User: A tyrosine on the target's first strand meets three CDR3 residues of my starting nanobody. The target is a plasmid stabilization system protein from Cyanobacteriota.

Target: MSQYIISQPASRDLQDILNYFAVENVNASERFLQSFNKKCQQLVSFPNMGRQYDNLRLGLRGLPLDGYIILYQVGKDRIEIVRVVSGKRNLETLFANPEEE

Starting binder: QVQLVESGGGLVQAGGSLRLSCAASGFTFSIKAMAWFRRAPGKEREFVAAIRWDDGSTFYTDSVKGRFTISRDHAKNTVSLQMNSLRPEDTAVYYCAATVLYFEVTTAEHYLYWGQGTRVTVSA

Co-folded model of the target and the binder:
């Protein structure tokens, strides 16, 4: 496992989070981003470190980050970041209707 | 609010030159790389060139090596693409992109921020 990629929905999630922090606390966006990048590097080294969420989608895992969850899947040669969502959010609704994504 | 604004596109004859520019503003966090991608009519977006913000390392797709030069102005958060010896095959909409993530720089999905694009047309 040598790399990760970010899905379009996850890229949108990250942009929304960074926009939120930019309004609330300018320094918080940089700190969140540094933490996110560090977690992604850890996932490349330890792809199975996240909690399993097979009940939401077969093969889905989640890794906590400062009140958010990095939802990801382990592929053959890379990790795909699927979503980045609030830990307080109802995760079942994220995958109930894929066409809404 | 984050914005990327491209400029410098236009119509040019084969063998000619253009310089594209992209100004980045509204970032409250560190940019890690900026890049140019292009989309020719009826084709998928393709990587053209990238530059890492911290060390200035440059990357080019094979078809533009030796003809295109990417550079940055660190003080103005601007990236430029000098395009020389243009060919009709270079005709495309050119997009500026920026990322805040650590990953290889040639994959469009790793870029979170995109400009509106600037059209380059190279006539035979």
């Amino acid at each position: 496992m040598s790399q990760y990629i970010i899905s379009q929905p996850a890229s949108r999630d990250l942009q929304d989070i960074l926009n939120y922090f930019a309004v609330e606390n300018v320094n918080a966006s940089e700190r969140f981003l540094q933490s996110f990048n560090k977690k992604c590097q850890q996932l490349v080294s330890f792809p199975n470190m996240g909690r399993q969420y097979d009940n939401l989608r077969l093969g889905l895992r989640g890794l906590p980050l400062d009140g958010y969850i990095i939802l990801y899947q382990v592929g053959k040669d890379r990790i795909e970041i699927v979503r980045v969502v609030s830990g307080k959010r109802n995760l079942e609704t994220l995958f109930a209707n894929p066409e809404e994504e | 609010q984050v914005q990327l604004v491209e400029s410098g596109g236009g119509l040019v004859q084969a063998g000619g030159s253009l310089r594209l520019s992209c100004a980045a503003s509204g970032f409250t966090f560190s940019i890690k790389a900026m890049a140019w991608f292009r989309r020719a009519p009826g084709k998928e977006r393709e990587f053209v060139a990238a530059i890492r913000w911290d060390d200035g390392s440059t990357f080019y797709t094979d078809s533009v090596k030796g003809r295109f030069t990417i550079s940055r102005d660190h003080a103005k958060n601007t990236v430029s693409l000098q395009m020389n010896s243009l060919r009709p095959e270079d005709t495309a909409v050119y997009y500026c992109a920026a990322t805040v993530l650590y990953f290889e720089v040639t994959t469009a999905e790793h870029y979170l921020y995109w400009g509106q694009g600037t059209r380059v047309t190279v006539s035979a």

How should I read comparisons between variants?

Model: Every structure and change in binding here is computed, not measured. Each round is compared with the baseline, the best design so far. Numbering is sequential along each chain, not by antibody convention, and substitutions are always in the binder.

User: Binder Glu109 grazes target Ile6, while His110 hydrogen-bonds to the target's Tyr4 backbone and rests on Ile5. What do Glu109Ser and His110Gln do to binding?

Model: They weaken predicted binding. No reliable pose emerges, so the cause is unclear.

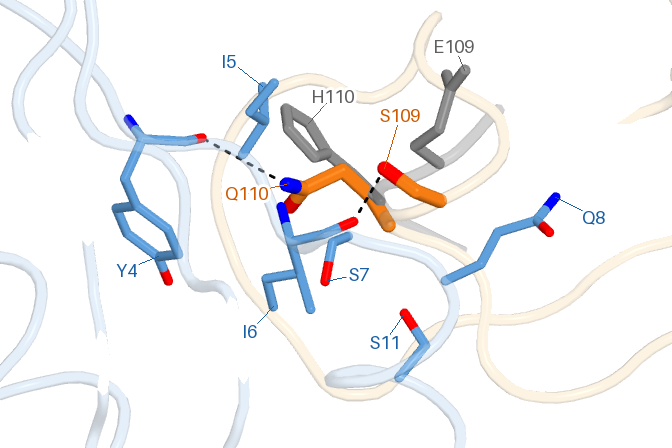
His110Gln and Glu109Ser, with old side chains gray, new ones orange, and target residues including Tyr4, Ile5 and Ile6 blue. Each close-up shows one of several predicted models, with close polar atoms joined by dashes; a bond that most other predictions lack is treated as absent in the text.

User: Binder Phe29 touches target Leu18 and Leu33, and Tyr102's backbone bonds to target Tyr4 and Asn37. If Phe29Lys, Tyr102Pro and Glu109Asp were made, would binding suffer?

Model: Yes, it is expected to suffer. The placement is uncertain, but proline lacks a backbone NH and might disrupt those bonds.

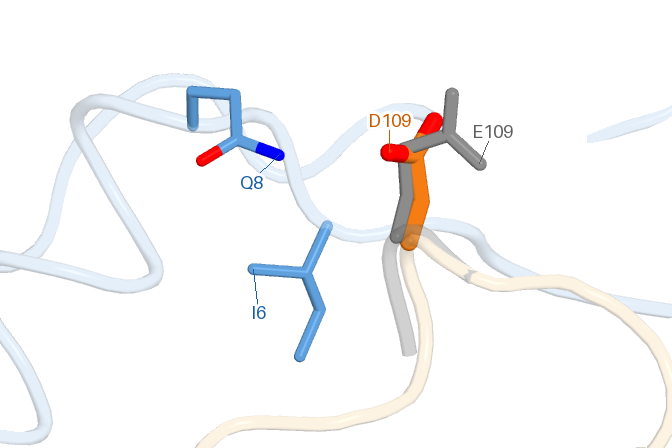
Glu109Asp, overlaid on the earlier pose, near target Ile6 and Gln8.

User: Binder Ser30 hydrogen-bonds to target Glu30, and Tyr113 leans on target Gln15. With Ser30Asn and Tyr113Gln, would the complex be more or less stable?

Model: Less stable, by prediction. Either contact might be disturbed, but there is no dependable structure to say.

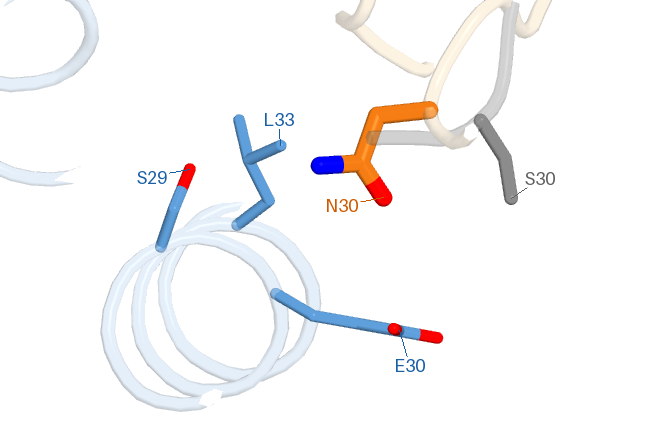
Ser30Asn near target Ser29, Glu30 and Leu33.

User: Evaluate His110Gln alone against the baseline, replacing the histidine beside target Tyr4 and Ile5.

Model: It probably underperforms, and the model offers no convincing pose to explain why. The starting design remains the baseline.

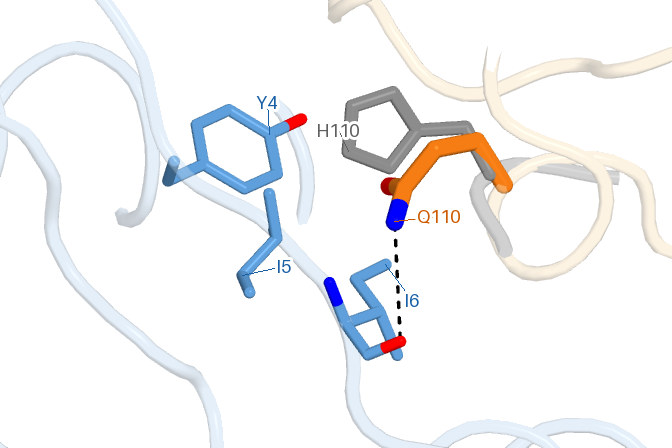
His110Gln near target Tyr4, Ile5 and Ile6.

User: Binder Phe103 lies against target Tyr4. In the model, does Phe103Thr with His110Gln tighten or loosen the complex?

Model: It tightens the modelled complex, and both substitutions carry forward. Thr103 bonds to the target's Tyr4 backbone and Gln110 to its Ile6 backbone, although binder Ser30 lets go of target Glu30. Since His110Gln alone ranks lower, Thr103 makes the difference, perhaps by letting the loop settle along the strand.

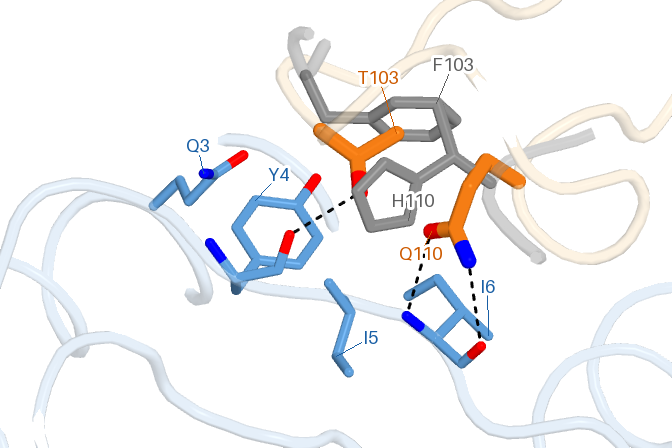
Phe103Thr and His110Gln along target Gln3 through Ile6.

User: Binder Glu109 now touches target Ser7 and Gln8, with a backbone bond to Ser11. Tighter or looser binding after Glu109Ser?

Model: Looser, as computed. Ser109 keeps that bond and adds one to the target's Ile6 backbone, but loses Ser7, while binder Glu104 leaves target Ile5. The lost packing may outweigh the added bond.

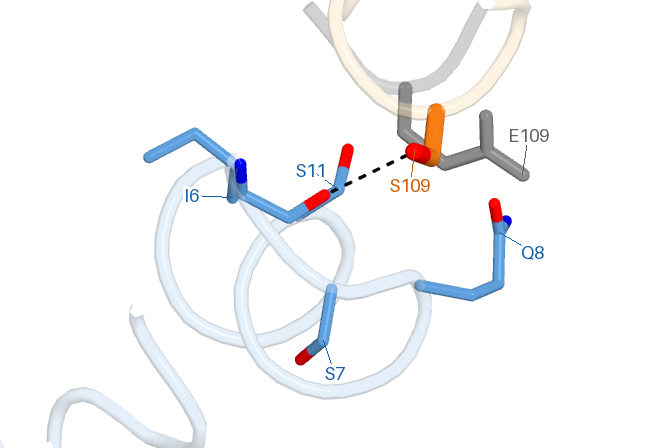
Glu109Ser near target Ile6, Ser7, Gln8 and Ser11.

User: Next to Glu109, binder Gln110 holds target Ile5 and Ile6. What do Glu109Leu and Gln110Arg do to binding?

Model: They greatly weaken predicted binding, leaving no trustworthy pose. Arginine may be too long to reproduce glutamine's bond to the strand, though leucine could contribute.

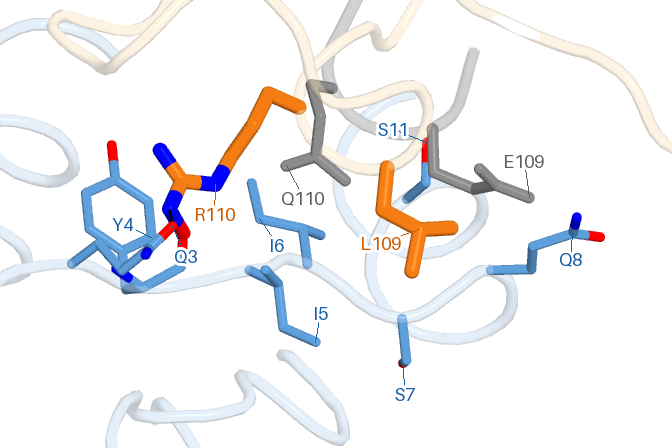
Glu109Leu and Gln110Arg near target Ile5, Ile6 and Gln8.

User: Binder Tyr102 bonds to target Asn37 and Gln41, Thr103 bonds to target Tyr4, and Tyr113 brushes target Leu18 and Leu33. Would binding suffer with Tyr102Leu, Thr103Leu and Tyr113Leu?

Model: Yes, severely, according to the prediction. The arrangement is unresolved, but losing Thr103's hydroxyl is one possible cause.

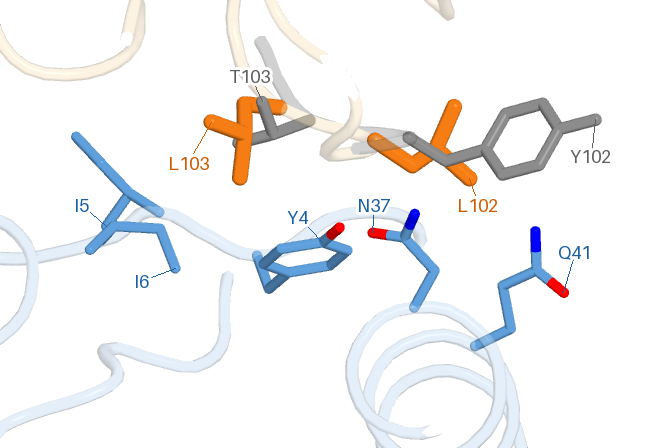
Tyr102Leu and Thr103Leu near target Tyr4, Asn37 and Gln41.

User: If Glu109Thr replaced the glutamate beside target Ser7 and Gln8, would the complex be more or less stable?

Model: Less stable in the model. Thr109 bonds to the target's Ile6 backbone but gives up Ser7 and Ser11. As with serine, binder Glu104 leaves target Ile5, suggesting an unhelpful adjustment of the loop.

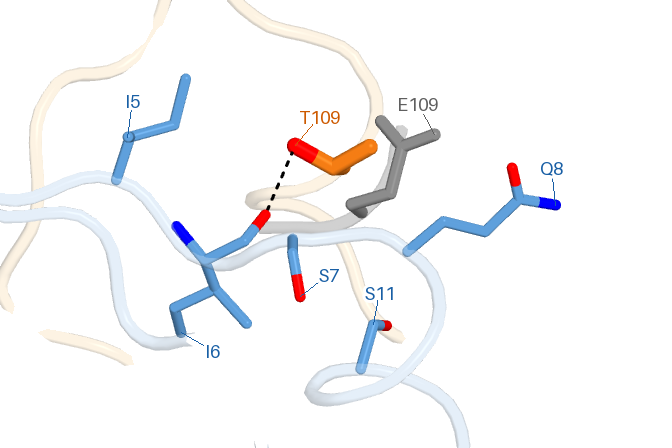
Glu109Thr near target Ile6, Ser7, Gln8 and Ser11.

User: Binder Lys32 has no lasting target contact, while Tyr102 rests on target Asn37. Evaluate Lys32Ser with Tyr102Asn against the baseline.

Model: The pair probably outperforms it and is kept. Ser32 also makes no lasting contact, whereas Asn102 bonds to target Asn37 through both backbone and side chain. Pairing the amides plausibly helps, even as Thr103 loses its bond to target Tyr4, but neither substitution is tested alone.

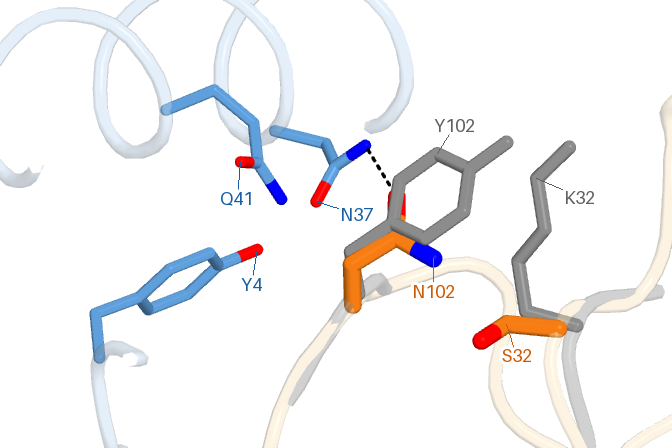
Tyr102Asn and Lys32Ser, shown with target Tyr4, Asn37 and Gln41.

User: Beyond that asparagine pair, binder Glu104 contacts target Gln3 and Ile5. Do Asn102Thr and Glu104Tyr tighten or loosen the complex?

Model: They loosen the modelled complex considerably. Thr102 lacks the side-chain bond to target Asn37, Tyr104 only rests against target Gln3, and the binder shifts. The missing hydrogen bonds may be responsible.

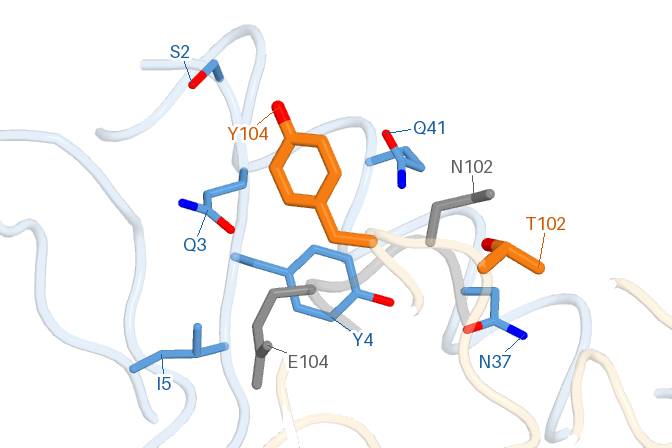
Asn102Thr and Glu104Tyr near target Gln3, Ile5 and Asn37.

User: Binder Asn102 holds target Asn37, Thr103 touches target Tyr4, and Thr107 has no consistent partner. Tighter or looser after Asn102Gly, Thr103Tyr and Thr107Asp?

Model: Far looser, by prediction, with no settled pose. Glycine removes the amide and tyrosine might crowd the strand, but this round cannot separate the effects.

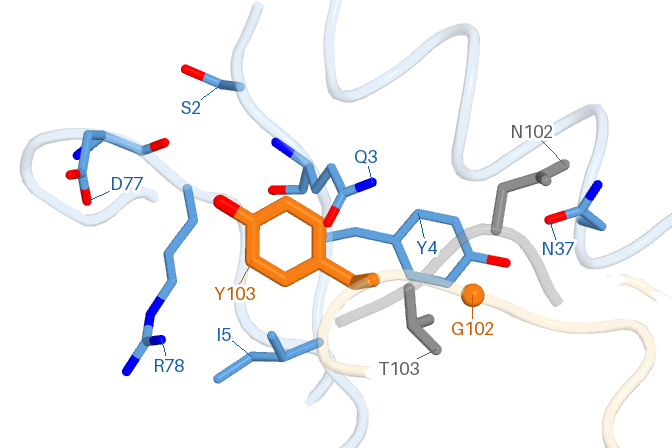
Thr103Tyr and Asn102Gly, overlaid on the earlier pose, near target Gln3, Tyr4 and Asn37.

User: Binder Phe29 now lies against target Glu30, Arg31 and Gln34. What does Phe29Ser do to binding?

Model: It strengthens predicted binding and joins the baseline. Ser29 bonds to target Glu30 through backbone and hydroxyl, and still touches Gln34. A small hydrogen-bond donor likely suits this polar stretch of helix better than a hydrophobic ring.

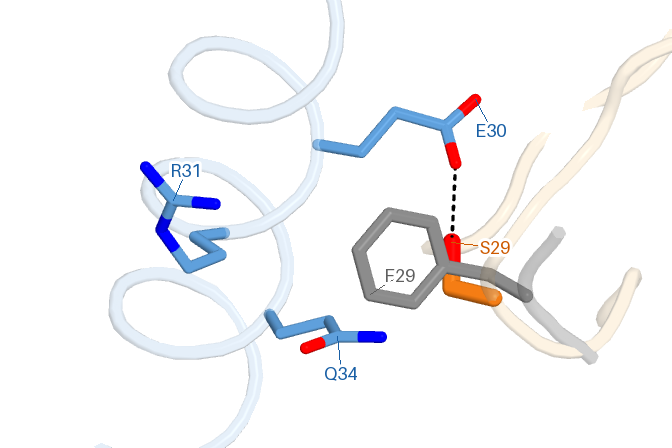
Phe29Ser near target Glu30, Arg31 and Gln34.

User: Binder Ser29 holds target Glu30, and Thr103 touches target Tyr4 and Ile6. Would binding suffer with Ser29Phe and Thr103Asn?

Model: Yes, computed binding suffers. The pose shifts, with Phe29 moving onto target Leu18 and Leu33. Asn103 bonds to the target's Tyr4 backbone, but binder Thr28 and Asn102 lose side-chain bonds to target Glu30 and Asn37, respectively, probably a poor trade.

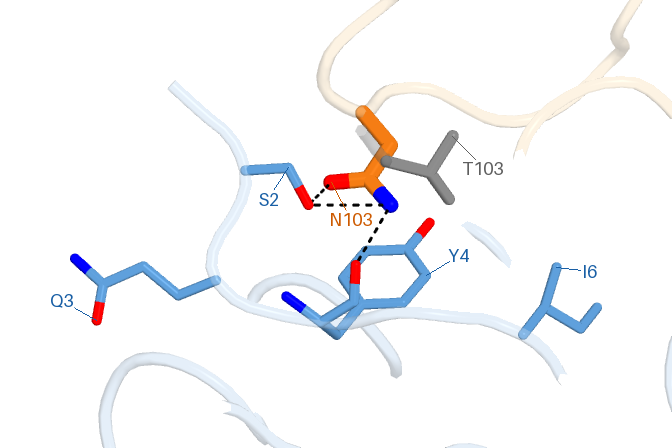
Thr103Asn near target Gln3, Tyr4 and Ile6.

User: Binder Thr28 bonds to target Glu30, Thr103 sits on the strand, and Tyr113 touches target Leu33. With Thr28Asn, Thr103Val and Tyr113Lys, is the complex more or less stable?

Model: Less stable, as modelled. Val103 keeps similar packing, but Lys113 disengages, and binder Asn28 and Ser29 lack backbone bonds to target Glu30. A new salt bridge from binder Glu104 to target Arg78 apparently fails to compensate.

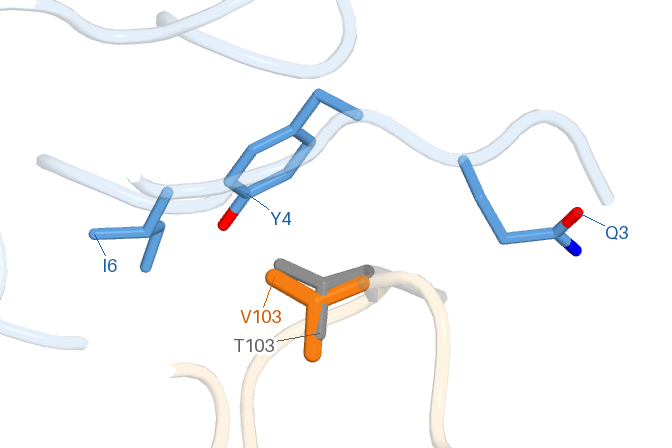
Thr103Val near target Gln3, Tyr4 and Ile6.

User: Binder Thr99 has no persistent contact, Glu109 meets target Ser7, Gln8 and Ser11, and Leu112 meets target Gln15, Leu18 and Leu33. Evaluate Thr99Leu, Glu109Val and Leu112Phe against the baseline.

Model: They probably outperform it, and all are kept. Phe112 extends its packing to target Ser11 and Leu14, Val109 retains target Gln8 and the backbone bond to Ser11, and Leu99 stays out of steady contact. The larger ring may better fill the hydrophobic patch between the helices, though its share is not isolated.

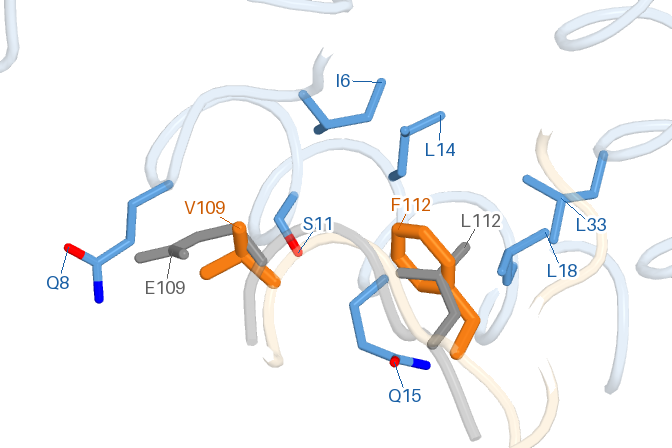
Leu112Phe and Glu109Val near target Gln8, Ser11, Leu14, Leu18 and Leu33.

User: Which design ranks highest, and what does this target want?

Model: This one, predicted to bind far better than the start: QVQLVESGGGLVQAGGSLRLSCAASGFTSSISAMAWFRRAPGKEREFVAAIRWDDGSTFYTDSVKGRFTISRDHAKNTVSLQMNSLRPEDTAVYYCAALVLNTEVTTAVQYFYWGQGTRVTVSA

It carries Phe29Ser, Lys32Ser, Thr99Leu, Tyr102Asn, Phe103Thr, Glu109Val, His110Gln and Leu112Phe.

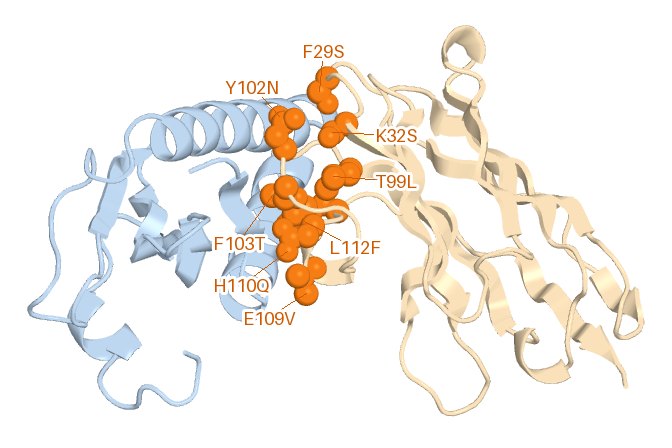
The final complex, with the target pale blue, the binder pale orange, and side chains that differ from the start as orange spheres.

The predictions favor a hydrophobic center bordered by hydrogen bonds. Binder Val100, Leu101, Phe112 and Tyr113 together cover target Ile6, Leu14, Leu18, Leu33 and Phe36. Around them, the small hydroxyls of binder Thr28 and Ser29 meet target Glu30, and the amide of binder Asn102 pairs with target Asn37. Along the target's first strand, they favor compact Thr103 together with Gln110 in the binder, while the backbone at binder position 109 holds target Ser11.

They disfavor phenylalanine at binder position 29 in place of serine, serine or threonine at 109, and Gln110 while Phe103 remains. Variants that replace Asn102 or Thr103 also rank lower, though always alongside other substitutions. An extra hydrogen bond or salt bridge seems worth little when it costs neighboring contacts.